Side-chain changes at a minibinder interface

The starting design is a 72-residue minibinder that lays two helices against a substrate binding domain-containing protein from Pseudomonadota.

Target sequence: FCPVDVAIRYGLNQDANYIALPLAEWNRRVLVASPDYLARHGRPLTPDALQQHACLLYMQHSRVYDKWQLGNRTVQVRGPLVSDDADVIRRLAIQGEGIVYKSWLDVSANIAAGELEIVLPELIGEPTPLALVCPHRKQLTPAVTQLHL

Starting binder: SMTEKEQLRADQIANIEETLEKIDEAADEAIDAILNDDSLSDEEIREQVQIVLDLRDKVKRAYEIELEYLSQ

Folding the sequences together gives this model.
Amino acid sequence: FCPVDVAIRYGLNQDANYIALPLAEWNRRVLVASPDYLARHGRPLTPDALQQHACLLYMQHSRVYDKWQLGNRTVQVRGPLVSDDADVIRRLAIQGEGIVYKSWLDVSANIAAGELEIVLPELIGEPTPLALVCPHRKQLTPAVTQLHL
Amino acid sequence: SMTEKEQLRADQIANIEETLEKIDEAADEAIDAILNDDSLSDEEIREQVQIVLDLRDKVKRAYEIELEYLSQ
Repeated sequence: FCPVDVAIRYGLNQDANYIALPLAEWNRRVLVASPDYLARHGRPLTPDALQQHACLLYMQHSRVYDKWQLGNRTVQVRGPLVSDDADVIRRLAIQGEGIVYKSWLDVSANIAAGELEIVLPELIGEPTPLALVCPHRKQLTPAVTQLHL
Repeated sequence: SMTEKEQLRADQIANIEETLEKIDEAADEAIDAILNDDSLSDEEIREQVQIVLDLRDKVKRAYEIELEYLSQ
């Protein structure tokens, strides 16, 4: 039986069988790349410059997330790799393979360790509030709860 | 303008500080929901409570890092 339902959701869950408990309403995506990547390819100084860089893209199911919100702009980016494994994308960025657009919470330790640097830090990225998903006691039956979880 | 950049940073710090002040309350609410879920075994309760506590600590640490970053 999976306790994952109390784990991470970026954005609020609209599932009627679950309660979403917001834990970190101030979380957002940041652009990061390794110092090695930036030394080899230069640091983008504007959102449009991202179109000249290798952007490592996340995909979920059949949806590729290639439109990155930065401040009041949205930039369509492209790059050599699309993956449905967000940890692979983070690790490839650390290895110098490109720029990624990830939640602050996912990369904060790598930034503190000097493995990644924030790019375009003056532009606030897409909000990604963190929430826990918990069973909604009053709306669940034992059978429905066990099957959905 | 420098004033605009200084105000943006102050807003970010205030948002982070507000999150840090509220995260313990939010974690306590999640734990209370877990403890009152009659469909969970004692082992499941212990596991889910630990998940919430670990997440609380991870989020607090990440925002402490961000505050240091913004203070440079």

Helix 1 runs past target I124, W26, L23 and L21. Helix 2 covers target strand residues L130 and L132 and the helical patch around W104 and L105, while binder Y63 hydrogen-bonds to the backbone of target W26 and N27. All structures and binding outcomes here are computed, and none has been tested by experiment. Each mutant is made from the best design so far, the incumbent, and compared with it.

We begin with I65V+E66Q in helix 2. Binder I65 rests against target W104, S108 and A112, while E66 touches target W104 and forms a salt bridge with R28. Taken on its own, the pair appears neutral for predicted binding, so the starting design stays. The pose shifts, and the bridge, the S108 contact and binder Y63's bond to target N27 disappear, suggesting that these are dispensable here.

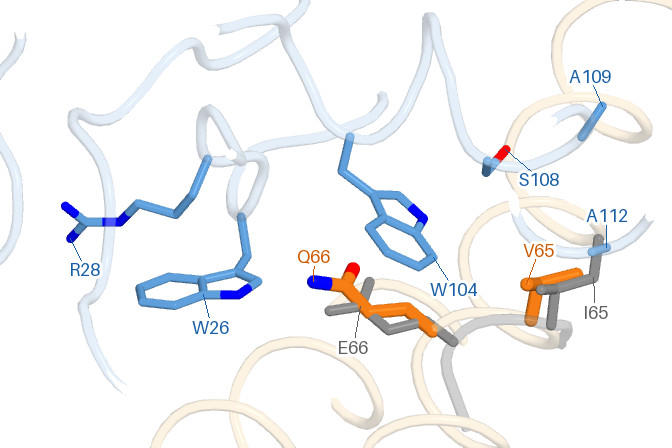
I65V+E66Q, with old side chains gray, new ones orange, and target residues including R28, W104 and S108 blue. Here and below, any dashes link polar atoms that lie close in one sampled model; some don't hold up in repeat predictions, and the text doesn't count them.

A62L enlarges a helix 2 alanine that touches target L105 and makes a backbone hydrogen bond to W104. For binding to the target, it is predicted to be severely detrimental and is dropped. No reliable pose emerges, probably because leucine cannot fit where the chains approach so closely.

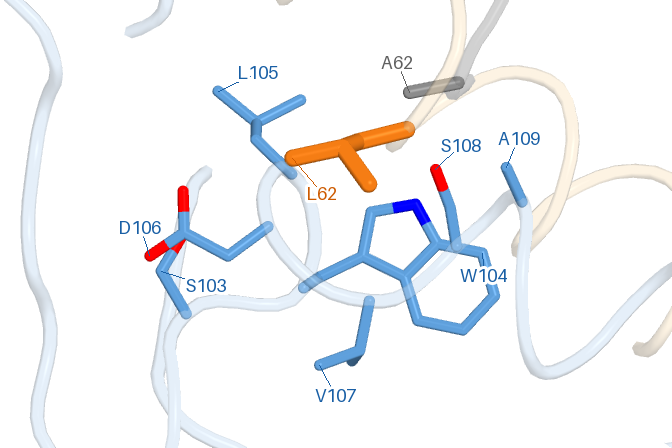
A62L laid onto the incumbent's pose, near target W104, L105 and S108.

I23T alters a helix 1 residue that only grazes target L23. With this change, the target is expected to find the binder a far tighter partner, and the mutant becomes the incumbent. Threonine sits against L23 and hydrogen-bonds to its backbone, so its hydroxyl probably satisfies an exposed strand edge, as isoleucine cannot. The pose also shifts, adding salt bridges from binder K5 and K22 to target E122 and E25, respectively.

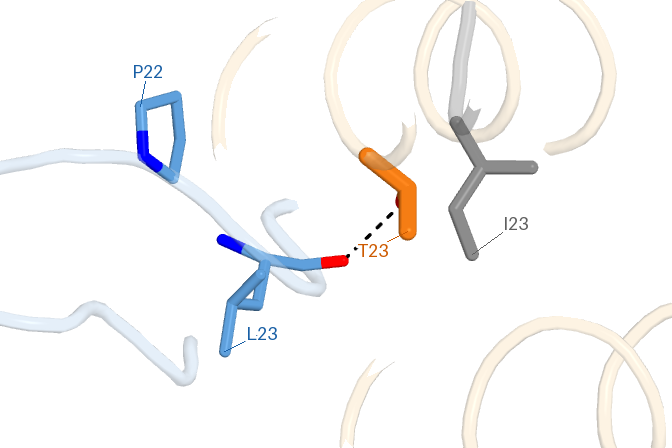
I23T beside target P22 and L23.

T19S+A62S changes both helices. Binder T19 touches target A24, and A62 retains its backbone bond to target W104. Against the incumbent, the predicted advantage goes to the mutant, and both changes are kept. S19 hydrogen-bonds to the backbone of target E25 and W26, and S62 touches target L105, although binder K5 loses its bridge. The new bonds plausibly explain the gain, but neither serine is tested alone.

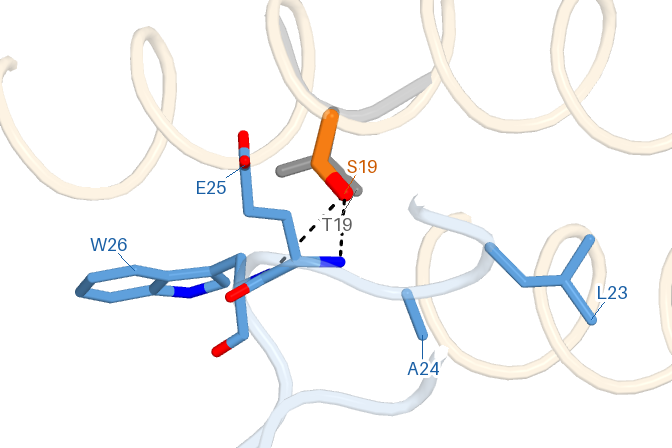
T19S beside target A24, E25 and W26.

I51H replaces a helix 2 isoleucine that contacts target V144. By itself, it appears binding-neutral in the model and is not kept. Histidine finds no lasting partner, while binder K5 regains its bridge to target E122. The V144 contact seems to matter little.

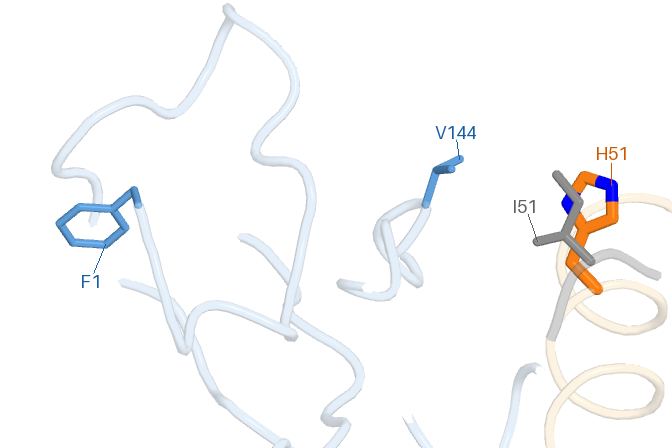
I51H with target F1 and V144.

T23V+A26G alters helix 1, where T23 bonds to the backbone of target L23 and A26 nestles against target L21, P22 and L23. The computed effect on binding is detrimental, and the incumbent stands. Both new residues merely skim the target. Valine has threonine's shape without its hydroxyl, while glycine removes a methyl group and tends to loosen helices, so either could be responsible.

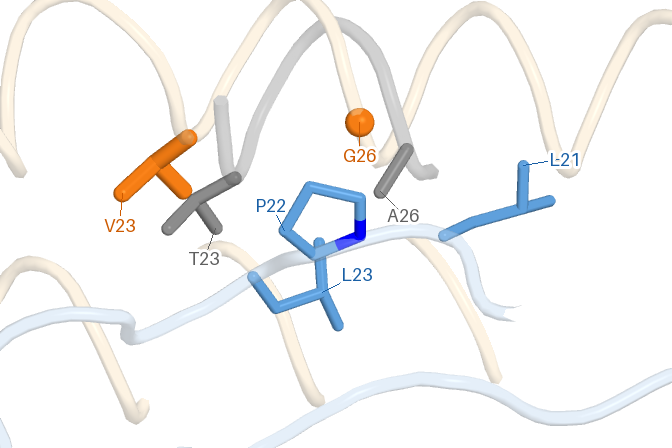
T23V+A26G along target L21, P22 and L23.

In K22A+D37E, the helix 1 lysine lies against target P22 and forms a salt bridge with E25, while the loop aspartate brushes target Q139, L140 and T141. The target is predicted to find this mutant a looser partner, so it is set aside. A22 hardly reaches its neighbors and E37 remains peripheral, making the loss of lysine's contacts the likelier cause.

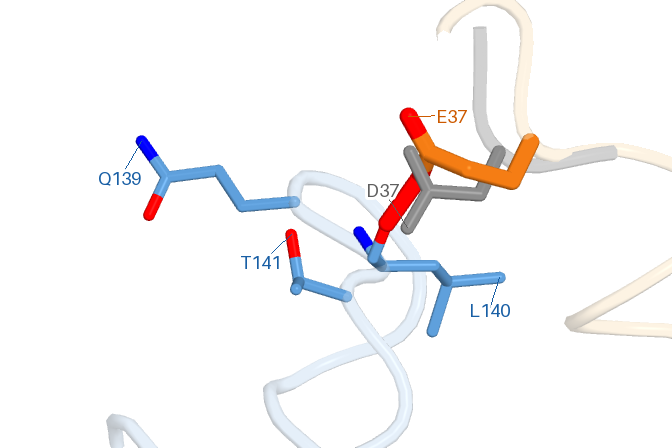
D37E near target Q139, L140 and T141.

Q48M+S62T changes helix 2, where Q48 lightly contacts target T141 and S62 sits against target W104 and L105. The predicted advantage lies heavily with the incumbent, which stays. The mutant has no dependable pose. Threonine's branch may crowd position 62, consistent with the leucine result, though Q48M cannot be excluded.

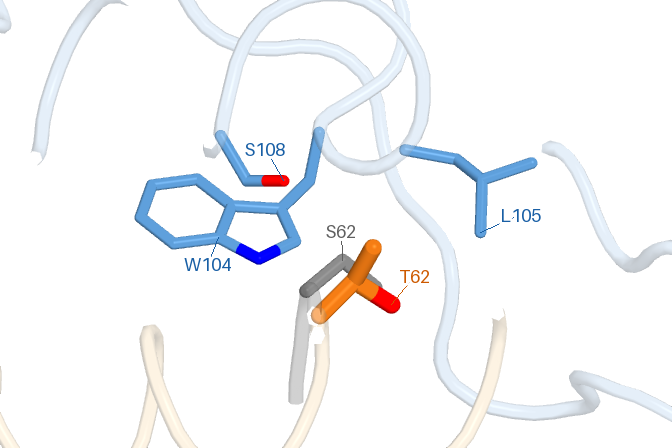
S62T beside target W104, L105 and S108.

K58F puts an aromatic ring in place of a helix 2 lysine that leans on target L105. Taken alone, it appears to disfavor predicted binding strongly and is rejected. The model cannot place the binder with confidence, leaving no contacts to explain why.

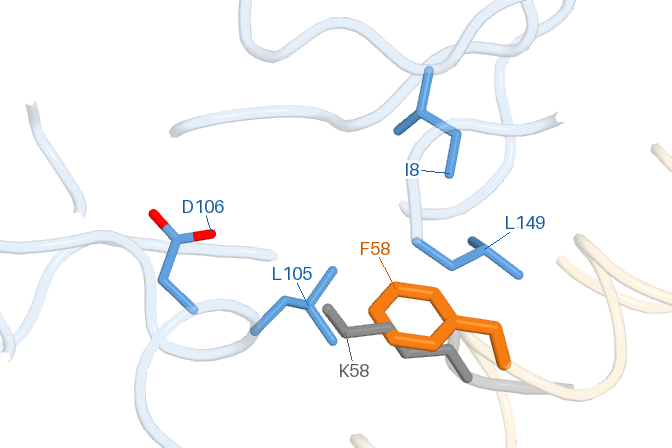
K58F among target I8, L105, D106 and L149.

Next comes L8F+I51H+K58F+E66G. In helix 1, L8 touches target E122 and I124. In helix 2, I51 meets target V144, K58 meets target L105, and E66 engages target W26, R28 and W104. For binding, the combination is predicted to be beneficial, and all four changes carry forward. F8 keeps the E122 contact and F58 the L105 contact, while H51 and G66 largely disengage. The pose shifts, and binder Q12 and S62 gain hydrogen bonds to target W26 and W104, respectively. The new seating may accommodate a ring that was not tolerated alone, but no single change can take the credit.

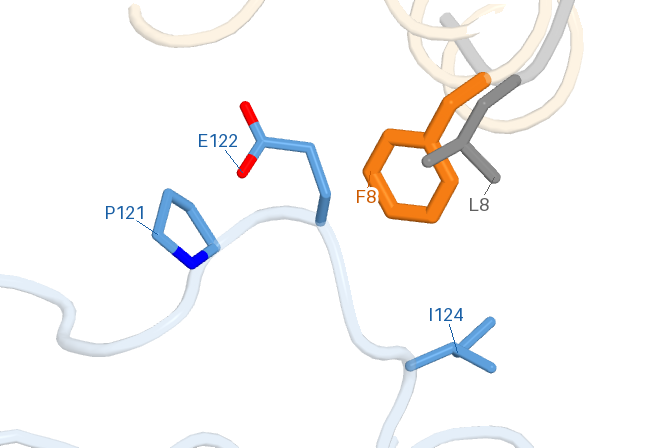
L8F near target P121, E122 and I124.

I65V, now by itself, shortens the helix 2 residue lying against target W104, S108 and A112. The target is expected to find an essentially unchanged partner, so I65 stays. Valine reaches the same residues, suggesting that the extra carbon is unnecessary, although binder S62 loses its added bond to W104.

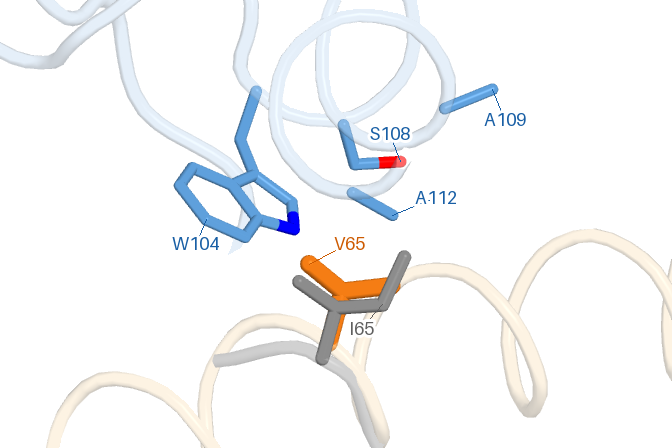
I65V against target W104, S108 and A112.

Q12N+A30G+L40A+R56H spans the binder. In helix 1, Q12 hydrogen-bonds to target W26 and A30 grazes target L21 and L132. Loop residue L40 has no steady partner, and R56 in helix 2 brushes target L23. The incumbent holds a large predicted advantage and remains. In a shifted pose, N12 touches W26 without bonding, and binder S19 and S62 lose bonds to target E25 and W104, respectively. A shorter amide or a less stable fold could be responsible.

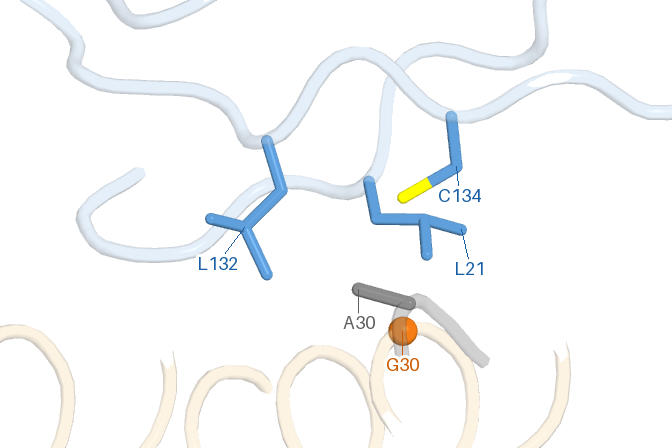
A30G near target L21, L132 and C134.

In E29I+V49A, the helix 1 glutamate touches target L21 and pairs with R137, while V49 in helix 2 makes no lasting contact. Together, the changes appear neutral for modelled binding and are not adopted. I29 keeps the L21 contact but loses the salt bridge, perhaps offset by binder K5 pairing again with target E122.

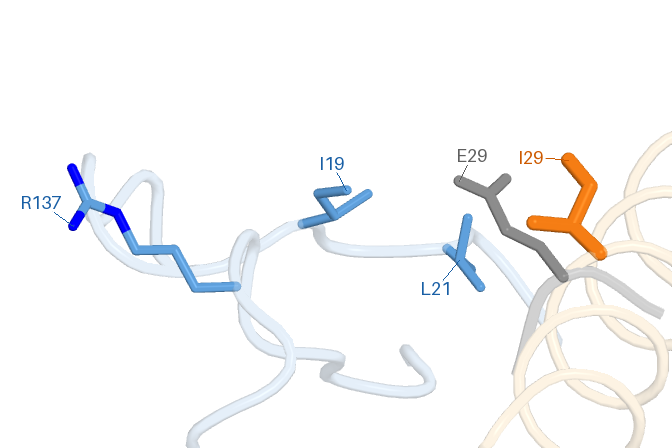
E29I beside target I19, L21 and R137.

S19I+K22R+H51A+F58K involves both helices. Binder S19 bonds to the backbone of target E25 and W26, K22 pairs with target E25, H51 is unengaged, and F58 touches target L105. For binding, the set is predicted to be highly detrimental and is discarded. No trustworthy pose is found. Isoleucine adds bulk and cannot make serine's side-chain hydrogen bonds, a plausible cause that this mutant does not isolate.

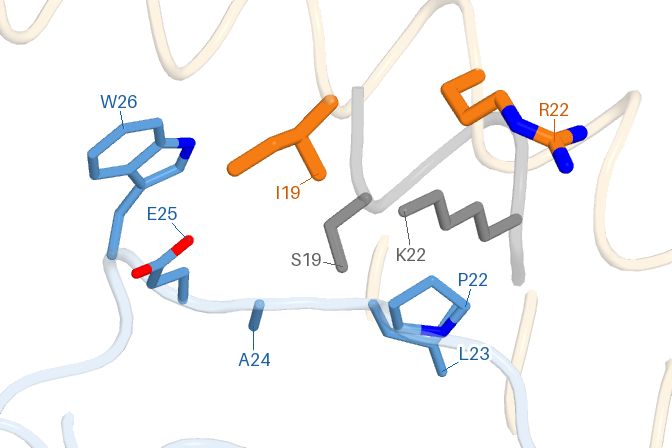
S19I+K22R along target P22 through W26.

R61K exchanges positive side chains at a helix 2 position with no steady target contact. The target is predicted to find the binder about as tight a partner as before, and R61 stays. Lysine is equally unengaged, which probably explains the tie.

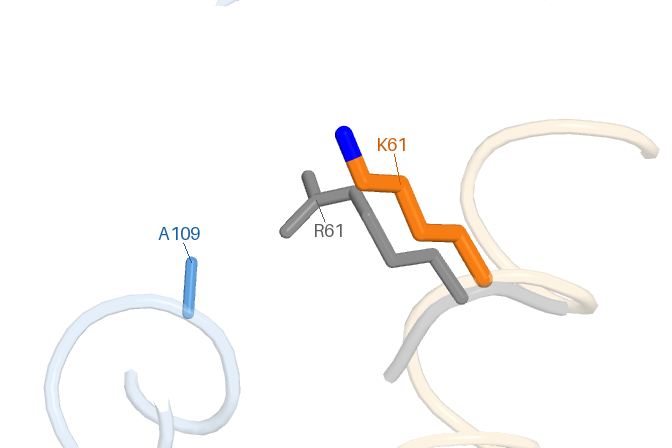
R61K near target A109.

A27L+L55W enlarges A27 in helix 1, which grazes target L23, and L55 in helix 2, which touches target I8. The computed advantage goes to the incumbent, so neither change is kept. Both larger residues reach L23, and W55 also meets target L130, but binder A26 and K22 lose their packing against target L23 and E25, respectively. The added bulk may disturb the close fit of helix 1.

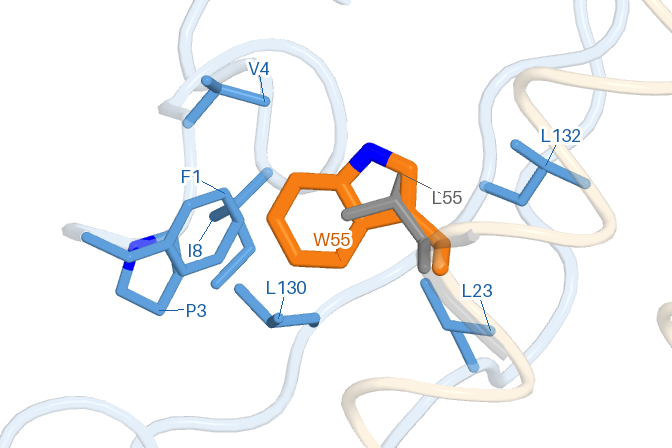
L55W among target I8, L23, L130 and L132.

The best design overall carries L8F+T19S+I23T+I51H+K58F+A62S+E66G. It has a confidently modelled interface and is predicted to bind far better than the start.

Final binder: SMTEKEQFRADQIANIEESLEKTDEAADEAIDAILNDDSLSDEEIREQVQHVLDLRDFVKRSYEIGLEYLSQ

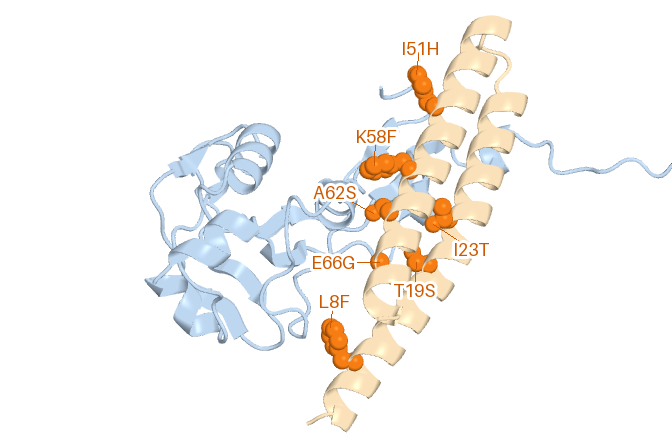
The final complex, with the target pale blue, the binder pale orange, and side chains that differ from the start as orange spheres.

The predictions favor a binder that offers small hydroxyl side chains to the target backbone from L23 to W26. Threonine at binder position 23 has the clearest support, while the evidence for serine at 19 comes from combined changes. Around them, the favored helix 1 keeps alanine at 26, lysine at 22 facing target E25, and glutamine at 12 reaching target W26.

On helix 2, the predictions favor alanine or serine at 62, close to target W104 and L105. Binder V59 and Y63 supply packing, though neither is varied, and isoleucine or valine serves at 65. Phenylalanine at 58 is favored only alongside other changes, and the salt bridges from binder 29 and 66 appear optional. The models argue against bulk at 62 and, less certainly because the changes come in groups, against isoleucine at 19, glycine at 26 or 30, and enlarging 27 and 55 together.